Recognition of a DUF6922 domain-containing protein by a helical minibinder

The target, a DUF6922 domain-containing protein from Cytophagales: MMLKLRRPLFWDIKESDIEKVIAESPEWVIPRVFDYGTLADIREVINLYGEEKTKEMLSRNKMKPLVRSMAYLFLQFDPEKRYAS

The starting 72-residue binder: MSKLSRKYARKILNAGAKTVEELKEVMTKLVRKHFREVEEDAARNGAKNKEEAQNRASDMFVALFEEVKAEL

This is the structural model for those sequences.
């Protein structure tokens, strides 16, 4: 079975559950990938869910500072308006 | 400019990014590798809690990105 995202991103998820988590829980997956992923992982998660869904999921909750900086750097997305000067 | 900010500005410039996409890759790698170092420095220099220290680290890397991007 080929996973759509790299398995090391899911170190705390039972292997048999990873595909279900990717399919059903983008609100968990997307911030996880921005927090821990490489540039390639971030590109892949955007390709998987789409840019609009990715932004929606990132803005559902307050982002950790690292995630917020990656959203800004990668998507120019700054929903908390911290970097708009 | 702080000592850490000058250190990372030099690293970014030495990487030789010529496009915004190349700069994004350089910045992503630097943030992944060094975020904790900058966070710990902020904690030593007056940040009151972990979130404030992380905010200072995030702000530094974003400011550097914008400064270098403006020079492309």
């Amino acid at each position: 079975m080929m996973l759509k995202l790299r398995r090391p991103l899911f170190w705390d998820i039972k292997e048999s559950d990873i595909e279900k988590v990717i399919a059903e829980s983008p609100e968990w997956v997307i911030p996880r990938v921005f927090d821990y992923g490489t540039l390639a992982d971030i590109r892949e998660v955007i390709n998987l869910y789409g840019e609009e869904k990715t932004k929606e999921m990132l803005s559902r909750n307050k982002m950790k500072p690292l995630v917020r900086s990656m959203a800004y750097l990668f998507l120019q997305f700054d929903p908390e308006k911290r970097y708009a000067s | 400019m702080s000592k850490l900010s000058r250190k990372y500005a030099r690293k970014i410039l030495n990487a030789g990014a010529k496009t915004v996409e190349e700069l994004k890759e350089v910045m992503t790698k630097l943030v992944r590798k060094h975020f904790r170092e900058v966070e710990e420095d902020a904690a030593r220099n007056g940040a009151k809690n972990k979130e404030e220290a992380q905010n200072r680290a995030s702000d530094m890397f974003v400011a550097l990105f914008e400064e270098v991007k403006a020079e492309l």

The site was largely helical. The binder's second helix lay against target Leu39, Leu66 and Met70 and the backbone from Phe34 to Gly37. Its third helix crossed target Pro65, Tyr72, Leu73 and Tyr83, and met the basic Lys62, Arg68 and Arg82. All structures and binding outcomes here were predicted by computer, not measured. Every replacement was made in the binder, and each mutant was compared with the template, the best design up to that point.

With Arg32Tyr + Gln54Trp + Asn55Leu, predicted affinity fell sharply. Binder Arg32 had hydrogen-bonded to the backbone of target Phe34, Asp35 and Gly37, while Gln54 touched target Pro65 and Asn55 bonded to target Arg68. The mutant could not be placed reliably, so lost hydrogen bonds and added bulk were only possible causes.

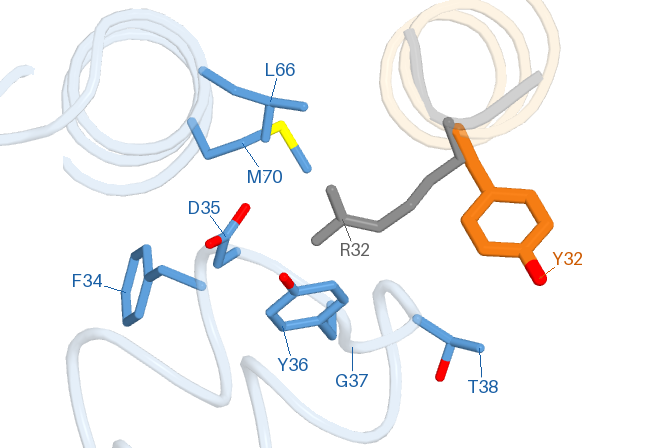
Arg32Tyr overlaid on the template's pose near target Phe34 to Gly37, with the old side chain gray, the new one orange and target residues blue. Each close-up shows one of several predicted models, with close polar atoms joined by dashes; some don't hold up in repeat predictions, and the text doesn't count them.

Glu25Asp + Phe65Pro was computed to be highly unfavorable. The original side chains had rested on target Leu39 and Leu73, respectively, and no dependable binding geometry emerged without them. Proline lacks the amide hydrogen needed within a helix and may have distorted the third one.

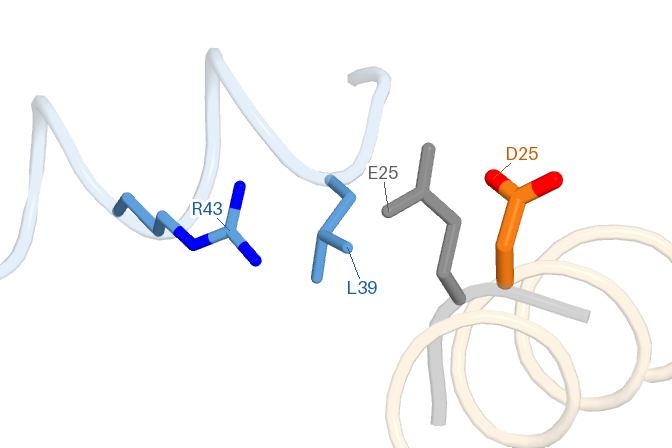
Glu25Asp overlaid on the template's pose beside target Leu39 and Arg43.

Computed binding went down for Glu51Ala + Asp59Val + Val62Asn. The mutant gave up the acids that had paired with target Lys62 and Arg82, and put a polar amide where valine had fitted against target Ser69, Tyr72 and Tyr83. Any of these could have mattered, and its placement was uncertain.

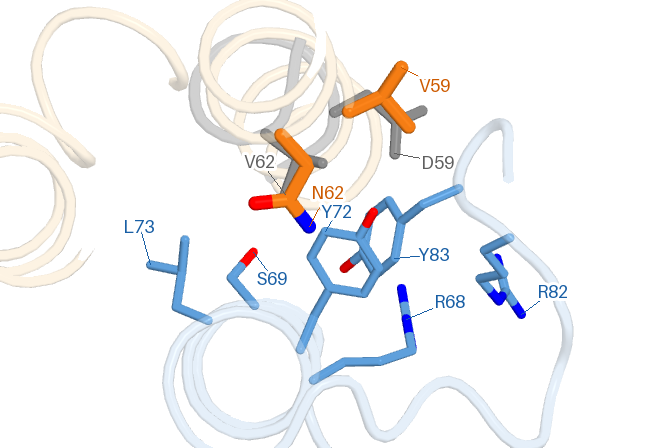
Val62Asn and Asp59Val with target Ser69, Tyr72, Arg82 and Tyr83.

Thr28Leu + Asn55Lys + Phe65Tyr was inferior by the score. Leucine extended the contacts of binder position 28 from target Leu39 and Met70 to Leu73 and Phe74, and tyrosine added target Tyr72. Lys55, however, lost the hydrogen bond to target Arg68 and only grazed that basic patch. Additional nonpolar contact did not ensure a better design.

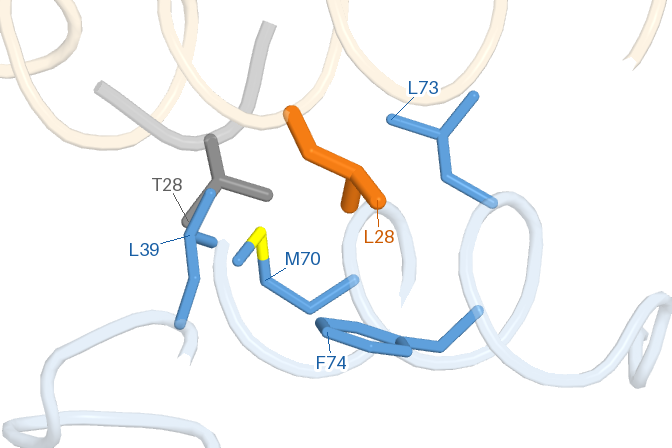
Thr28Leu among target Leu39, Met70, Leu73 and Phe74.

Phe65Tyr + Glu66Lys raised predicted affinity greatly and became the template. Binder Tyr65 again covered target Tyr72 as well as Leu73. Lys66 gave up glutamate's hydrogen bond to target Tyr72 but still lay against it, and bonded to the backbone of target Tyr83 and Ser85, plausibly because an ammonium group suits the oxygens at a chain's end. Binder Asp59 also gained a salt bridge to target Arg68. Neither replacement was tested alone.

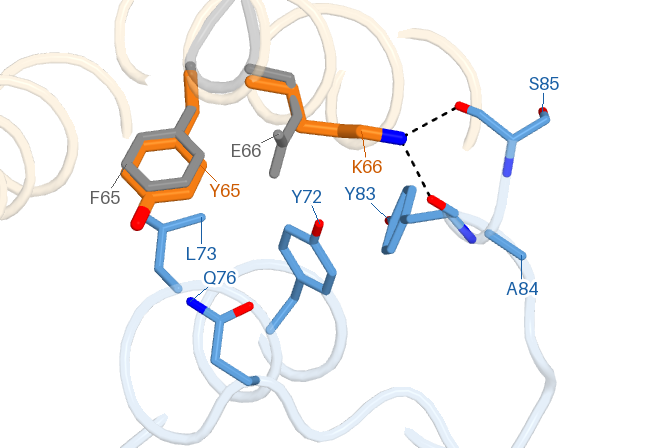
Glu66Lys and Phe65Tyr with target Tyr72, Leu73, Tyr83 and Ser85.

For Lys24Leu + Thr28Val + Asn55Asp, computed binding went up by a wide margin, and all three were carried forward. Binder Leu24 traded lysine's hydrogen bond to the target Leu73 backbone for packing against both Leu73 and Phe74. Val28, shaped like threonine but without its hydroxyl, kept target Leu39 and Met70 and added Thr38 and Phe74. Asp55 turned a hydrogen bond with target Arg68 into a salt bridge. The gain probably reflected matching nonpolar groups to a nonpolar patch and an acid to a basic one.

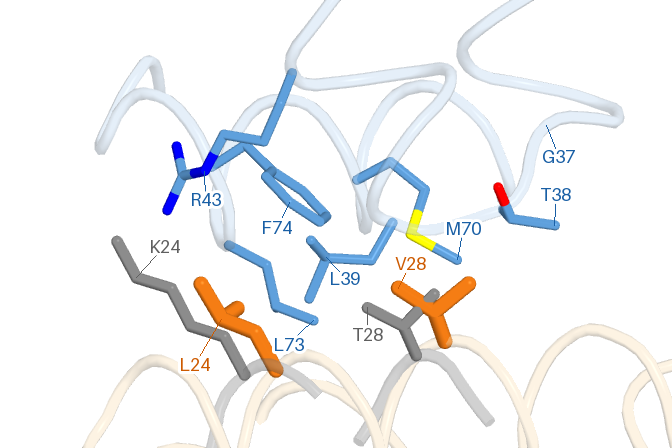
Thr28Val and Lys24Leu with target Thr38, Leu39, Met70, Leu73 and Phe74.

Val28Leu + Ser58Gln proved far inferior by the score. The larger residue at binder position 28 lost target Leu39. Serine had hydrogen-bonded to target Ser69, Tyr83 and the Pro65 backbone; glutamine kept only the Tyr83 bond and added one to target Arg68. Several neighboring contacts also changed, suggesting that the longer side chains had shifted a close fit.

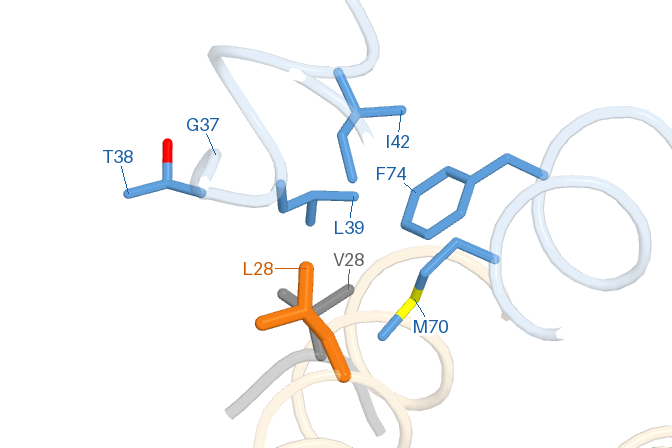
Val28Leu with target Thr38, Leu39, Met70 and Phe74.

Glu21Tyr + Asp55Lys + Asp59Glu brought a large decrease in predicted affinity. Binder Tyr21 still touched target Leu39 and Arg43 but lost the salt bridge to the latter. Lys55 surrendered the bridge to target Arg68 and placed a positive charge near target Arg82. Even Glu59, though still acidic, merely lay against target Arg82 and Tyr83, without aspartate's bridges to Arg68 and Arg82. Charge and reach both appeared to matter.

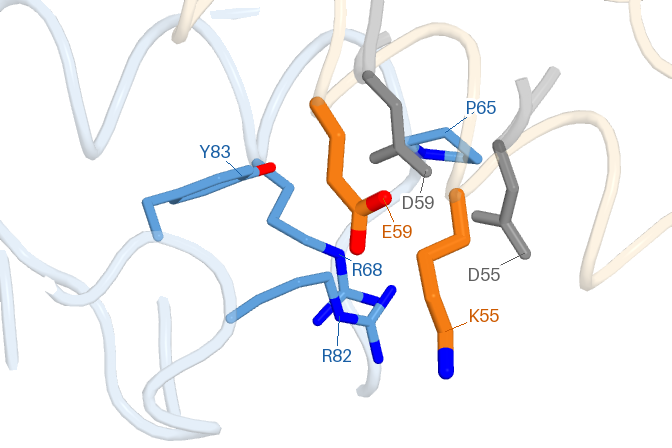
Asp55Lys and Asp59Glu facing target Arg68, Arg82 and Tyr83.

Computed binding dropped steeply with Leu24Lys + Phe35Asp + Glu51Arg. Binder Lys24 regained its bond to the target Leu73 backbone but sat near the like-charged target Arg43. Asp35 lost the contact that phenylalanine had made with target Leu66. Arg51 replaced a salt bridge to target Lys62 with a close approach to both Lys62 and Arg68. Repulsion and lost packing probably outweighed its new bond to the target Met63 backbone.

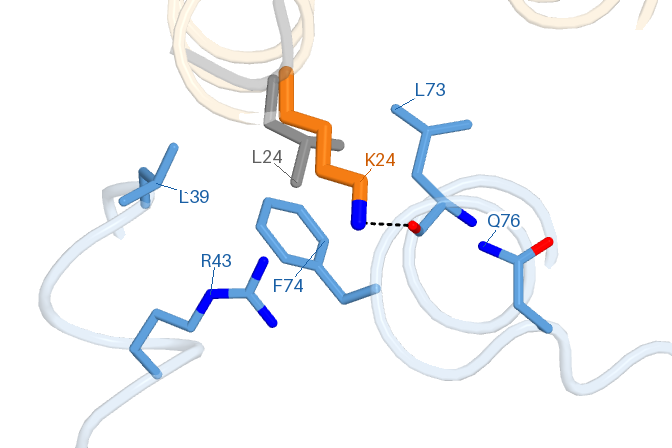
Leu24Lys near target Arg43, Leu73 and Phe74.

Arg32Leu + Asp59Trp + Val62Phe was strongly unfavorable in the calculation, and no trustworthy complex was obtained. Leucine could not supply arginine's hydrogen bonds to the target backbone from Phe34 to Gly37, nor tryptophan the salt bridges to target Arg68 and Arg82. Phenylalanine may also have crowded valine's place beside target Tyr72 and Tyr83.

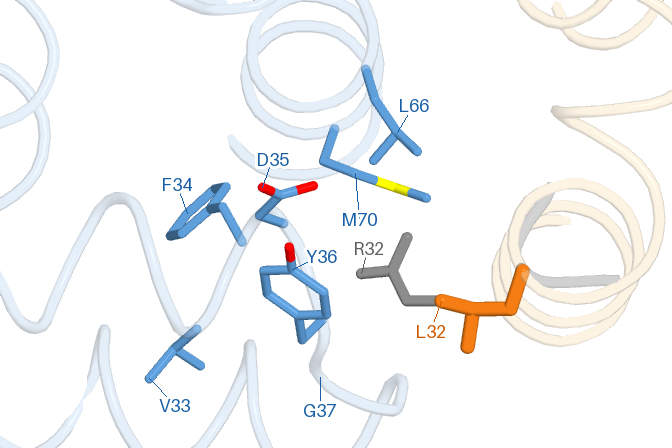
Arg32Leu overlaid on the template's pose beside target Phe34 to Gly37.

Lys11Arg + Gln54Glu left predicted affinity essentially unchanged, and the template was retained. Binder position 11, in the first helix, made no lasting target contact with either residue. Glu54 rested on target Pro65 as glutamine had, and its charge found no partner.

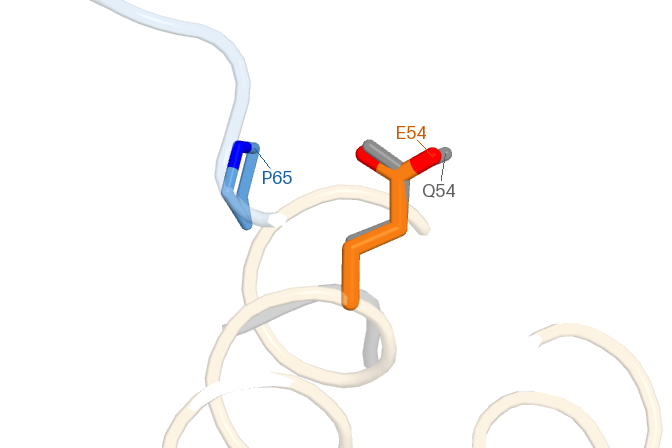
Gln54Glu beside target Pro65.

Leu24Ala + Gln54Glu lowered computed binding greatly. Binder Glu54 again touched target Pro65, but Ala24 lost target Phe74 and scarcely reached Leu73, and several other second-helix contacts disappeared. Since Gln54Glu had just been tolerated, the shortened side chain at 24 was the likely cause: a methyl group was apparently too small to cover this patch.

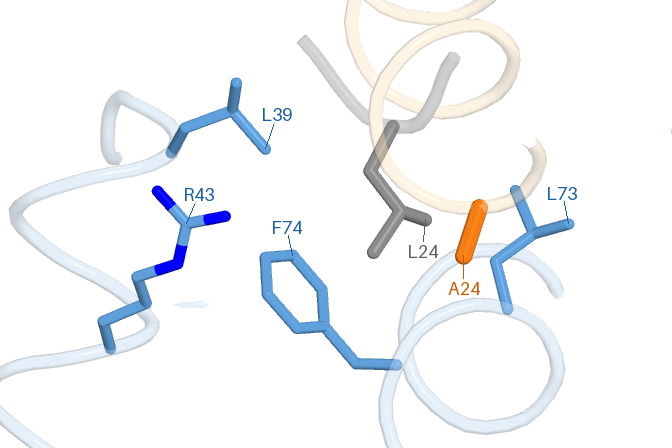
Leu24Ala with target Leu39, Leu73 and Phe74.

By the score, Leu24Lys + Arg32Lys + Tyr65Phe was much inferior. Binder Lys24 only brushed target Leu73 and Phe74, consistent with a need for leucine's nonpolar bulk. Lys32 preserved three of arginine's backbone partners but lost target Tyr36. Phe65 kept both of tyrosine's contacts, with target Tyr72 and Leu73, so the contacts revealed no role for the hydroxyl.

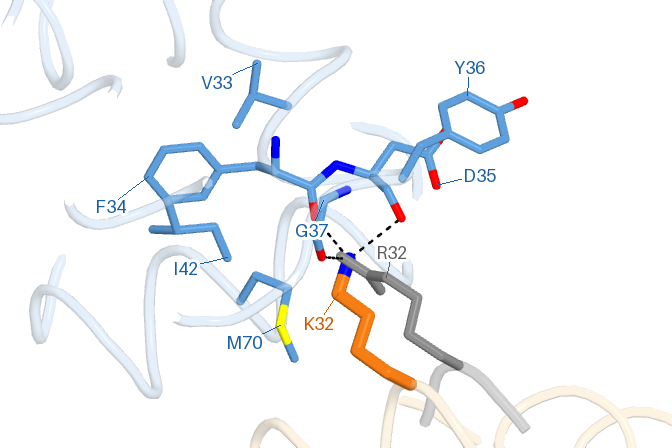
Arg32Lys with target Phe34, Asp35, Tyr36, Gly37 and Met70.

Predicted affinity decreased markedly for Asp59Asn + Tyr65Arg. The first replacement neutralized the partner of target Arg68 and Arg82, and the second put a charge where an aromatic ring had covered target Tyr72 and Leu73. Both were plausible liabilities, but the modelled arrangement was too uncertain to interpret.

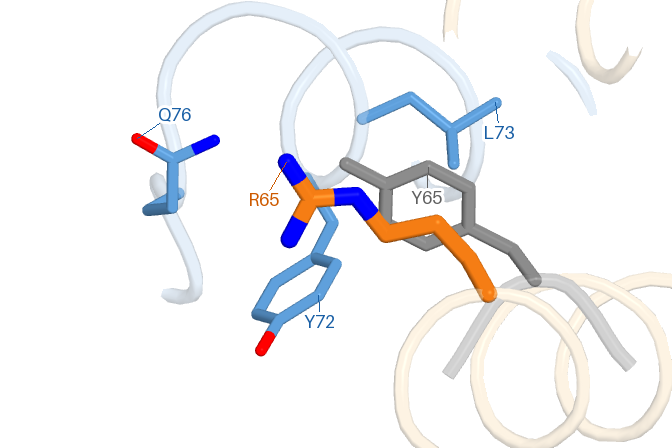
Tyr65Arg near target Tyr72, Leu73 and Gln76.

Ala9Leu + Val31Ile + Gln54Glu was computed to be favorable and became the template. Binder position 9 stayed out of steady contact, and Glu54, earlier part of a neutral mutant, remained on target Pro65. Ile31 touched target Leu66 and Met70, as valine had, and its extra carbon may have filled the space better, although an effect of Leu9 on the fold was not excluded. Binder Phe35 gained target Pro65, while Asp59 lost its bridge to target Arg68, so the contacts did not clearly explain the gain.

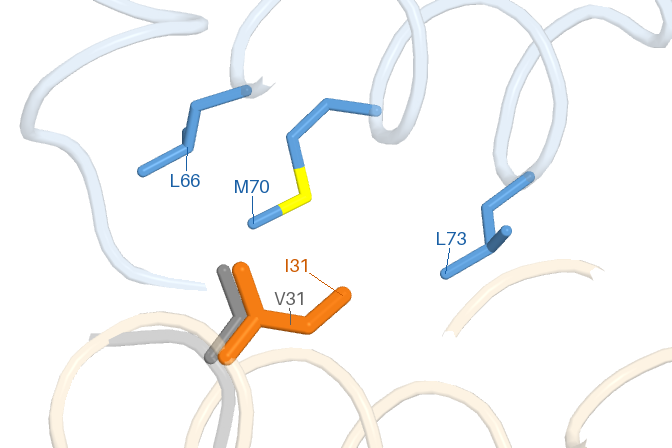
Val31Ile with target Leu66, Met70 and Leu73.

Met27Asp + Phe35Met + Asp59Tyr sent computed binding far down and yielded no reliable placement. It introduced a charge where methionine had touched target Leu73, removed the ring lying on target Pro65 and Leu66, and deleted an acid paired with target Arg82. Their separate effects could not be distinguished.

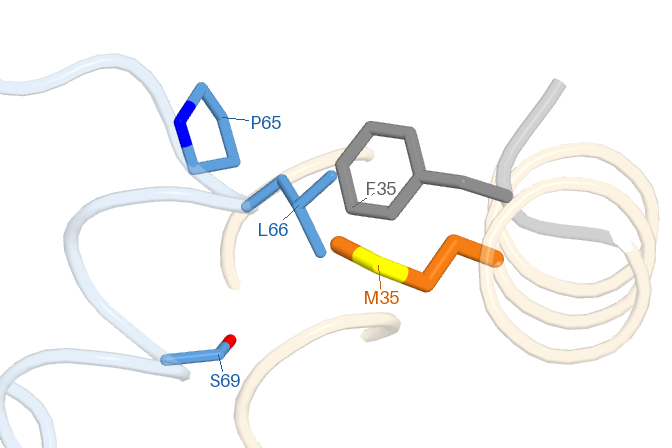
Phe35Met with target Pro65, Leu66 and Ser69.

With Val62Leu + Lys66Thr, predicted affinity decreased greatly. Binder Leu62 kept valine's neighbors and added target Leu73, whereas Thr66 hardly met target Tyr72 and lost the bond to the target Tyr83 backbone. Binder Glu21, Leu24 and Met27 each lost a contact too. Threonine was probably too short, and leucine may have nudged the second helix away.

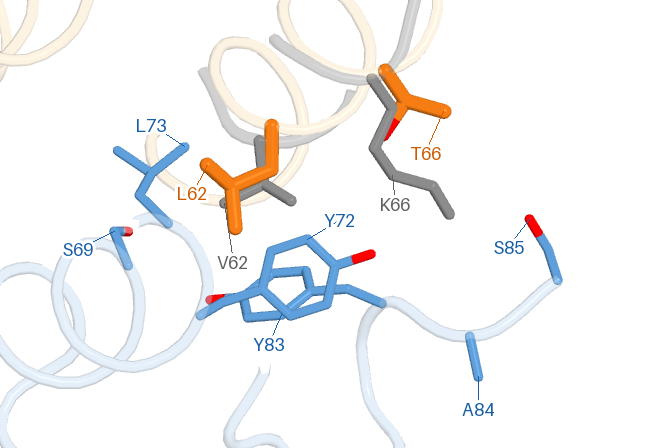
Val62Leu and Lys66Thr with target Ser69, Tyr72, Leu73 and Tyr83.

The best design therefore carried Ala9Leu + Lys24Leu + Thr28Val + Val31Ile + Gln54Glu + Asn55Asp + Phe65Tyr + Glu66Lys. Its interface was modelled with confidence, and its predicted affinity was far above that of the starting binder.

Its sequence: MSKLSRKYLRKILNAGAKTVEELLEVMVKLIRKHFREVEEDAARNGAKNKEEAEDRASDMFVALYKEVKAEL

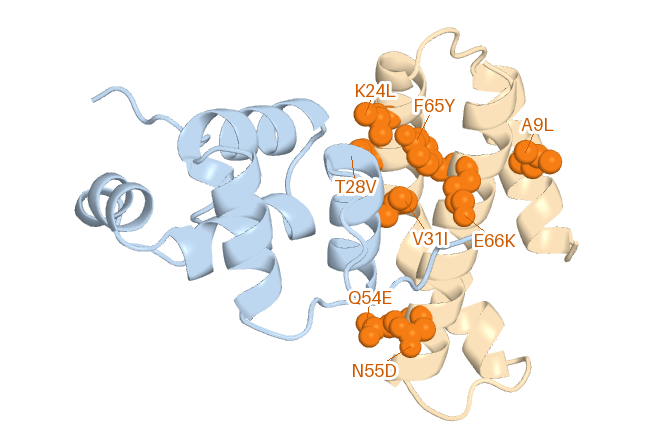
The final complex, with the target pale blue, the binder pale orange and side chains that differ from the start as orange spheres.

Although most positions were changed only in combination, the predictions favored a consistent pattern. The target's nonpolar surface, formed by Leu66, Met70, Leu73 and Phe74, was best met by binder Leu24, Met27, Val28, Ile31 and Phe35. Target Tyr72 and Tyr83 suited a compact Val62, with an aromatic ring at binder position 65 spanning Tyr72 and Leu73. Acids at binder positions 21, 51, 55 and 59 matched target Arg43, Lys62, Arg68 and Arg82, with aspartate preferred at 55 and 59. Binder Arg32 and Lys66 supplied long hydrogen-bond donors to the target backbone, and the small Ser58 bonded to target Pro65, Ser69 and Tyr83.

The predictions disfavored mutants with positive charge at binder positions 24, 51 or 55, shorter side chains at 24 or 66, larger ones at 28, 58 or 62, proline within the third helix, or any replacement tried for Arg32 or Asp59.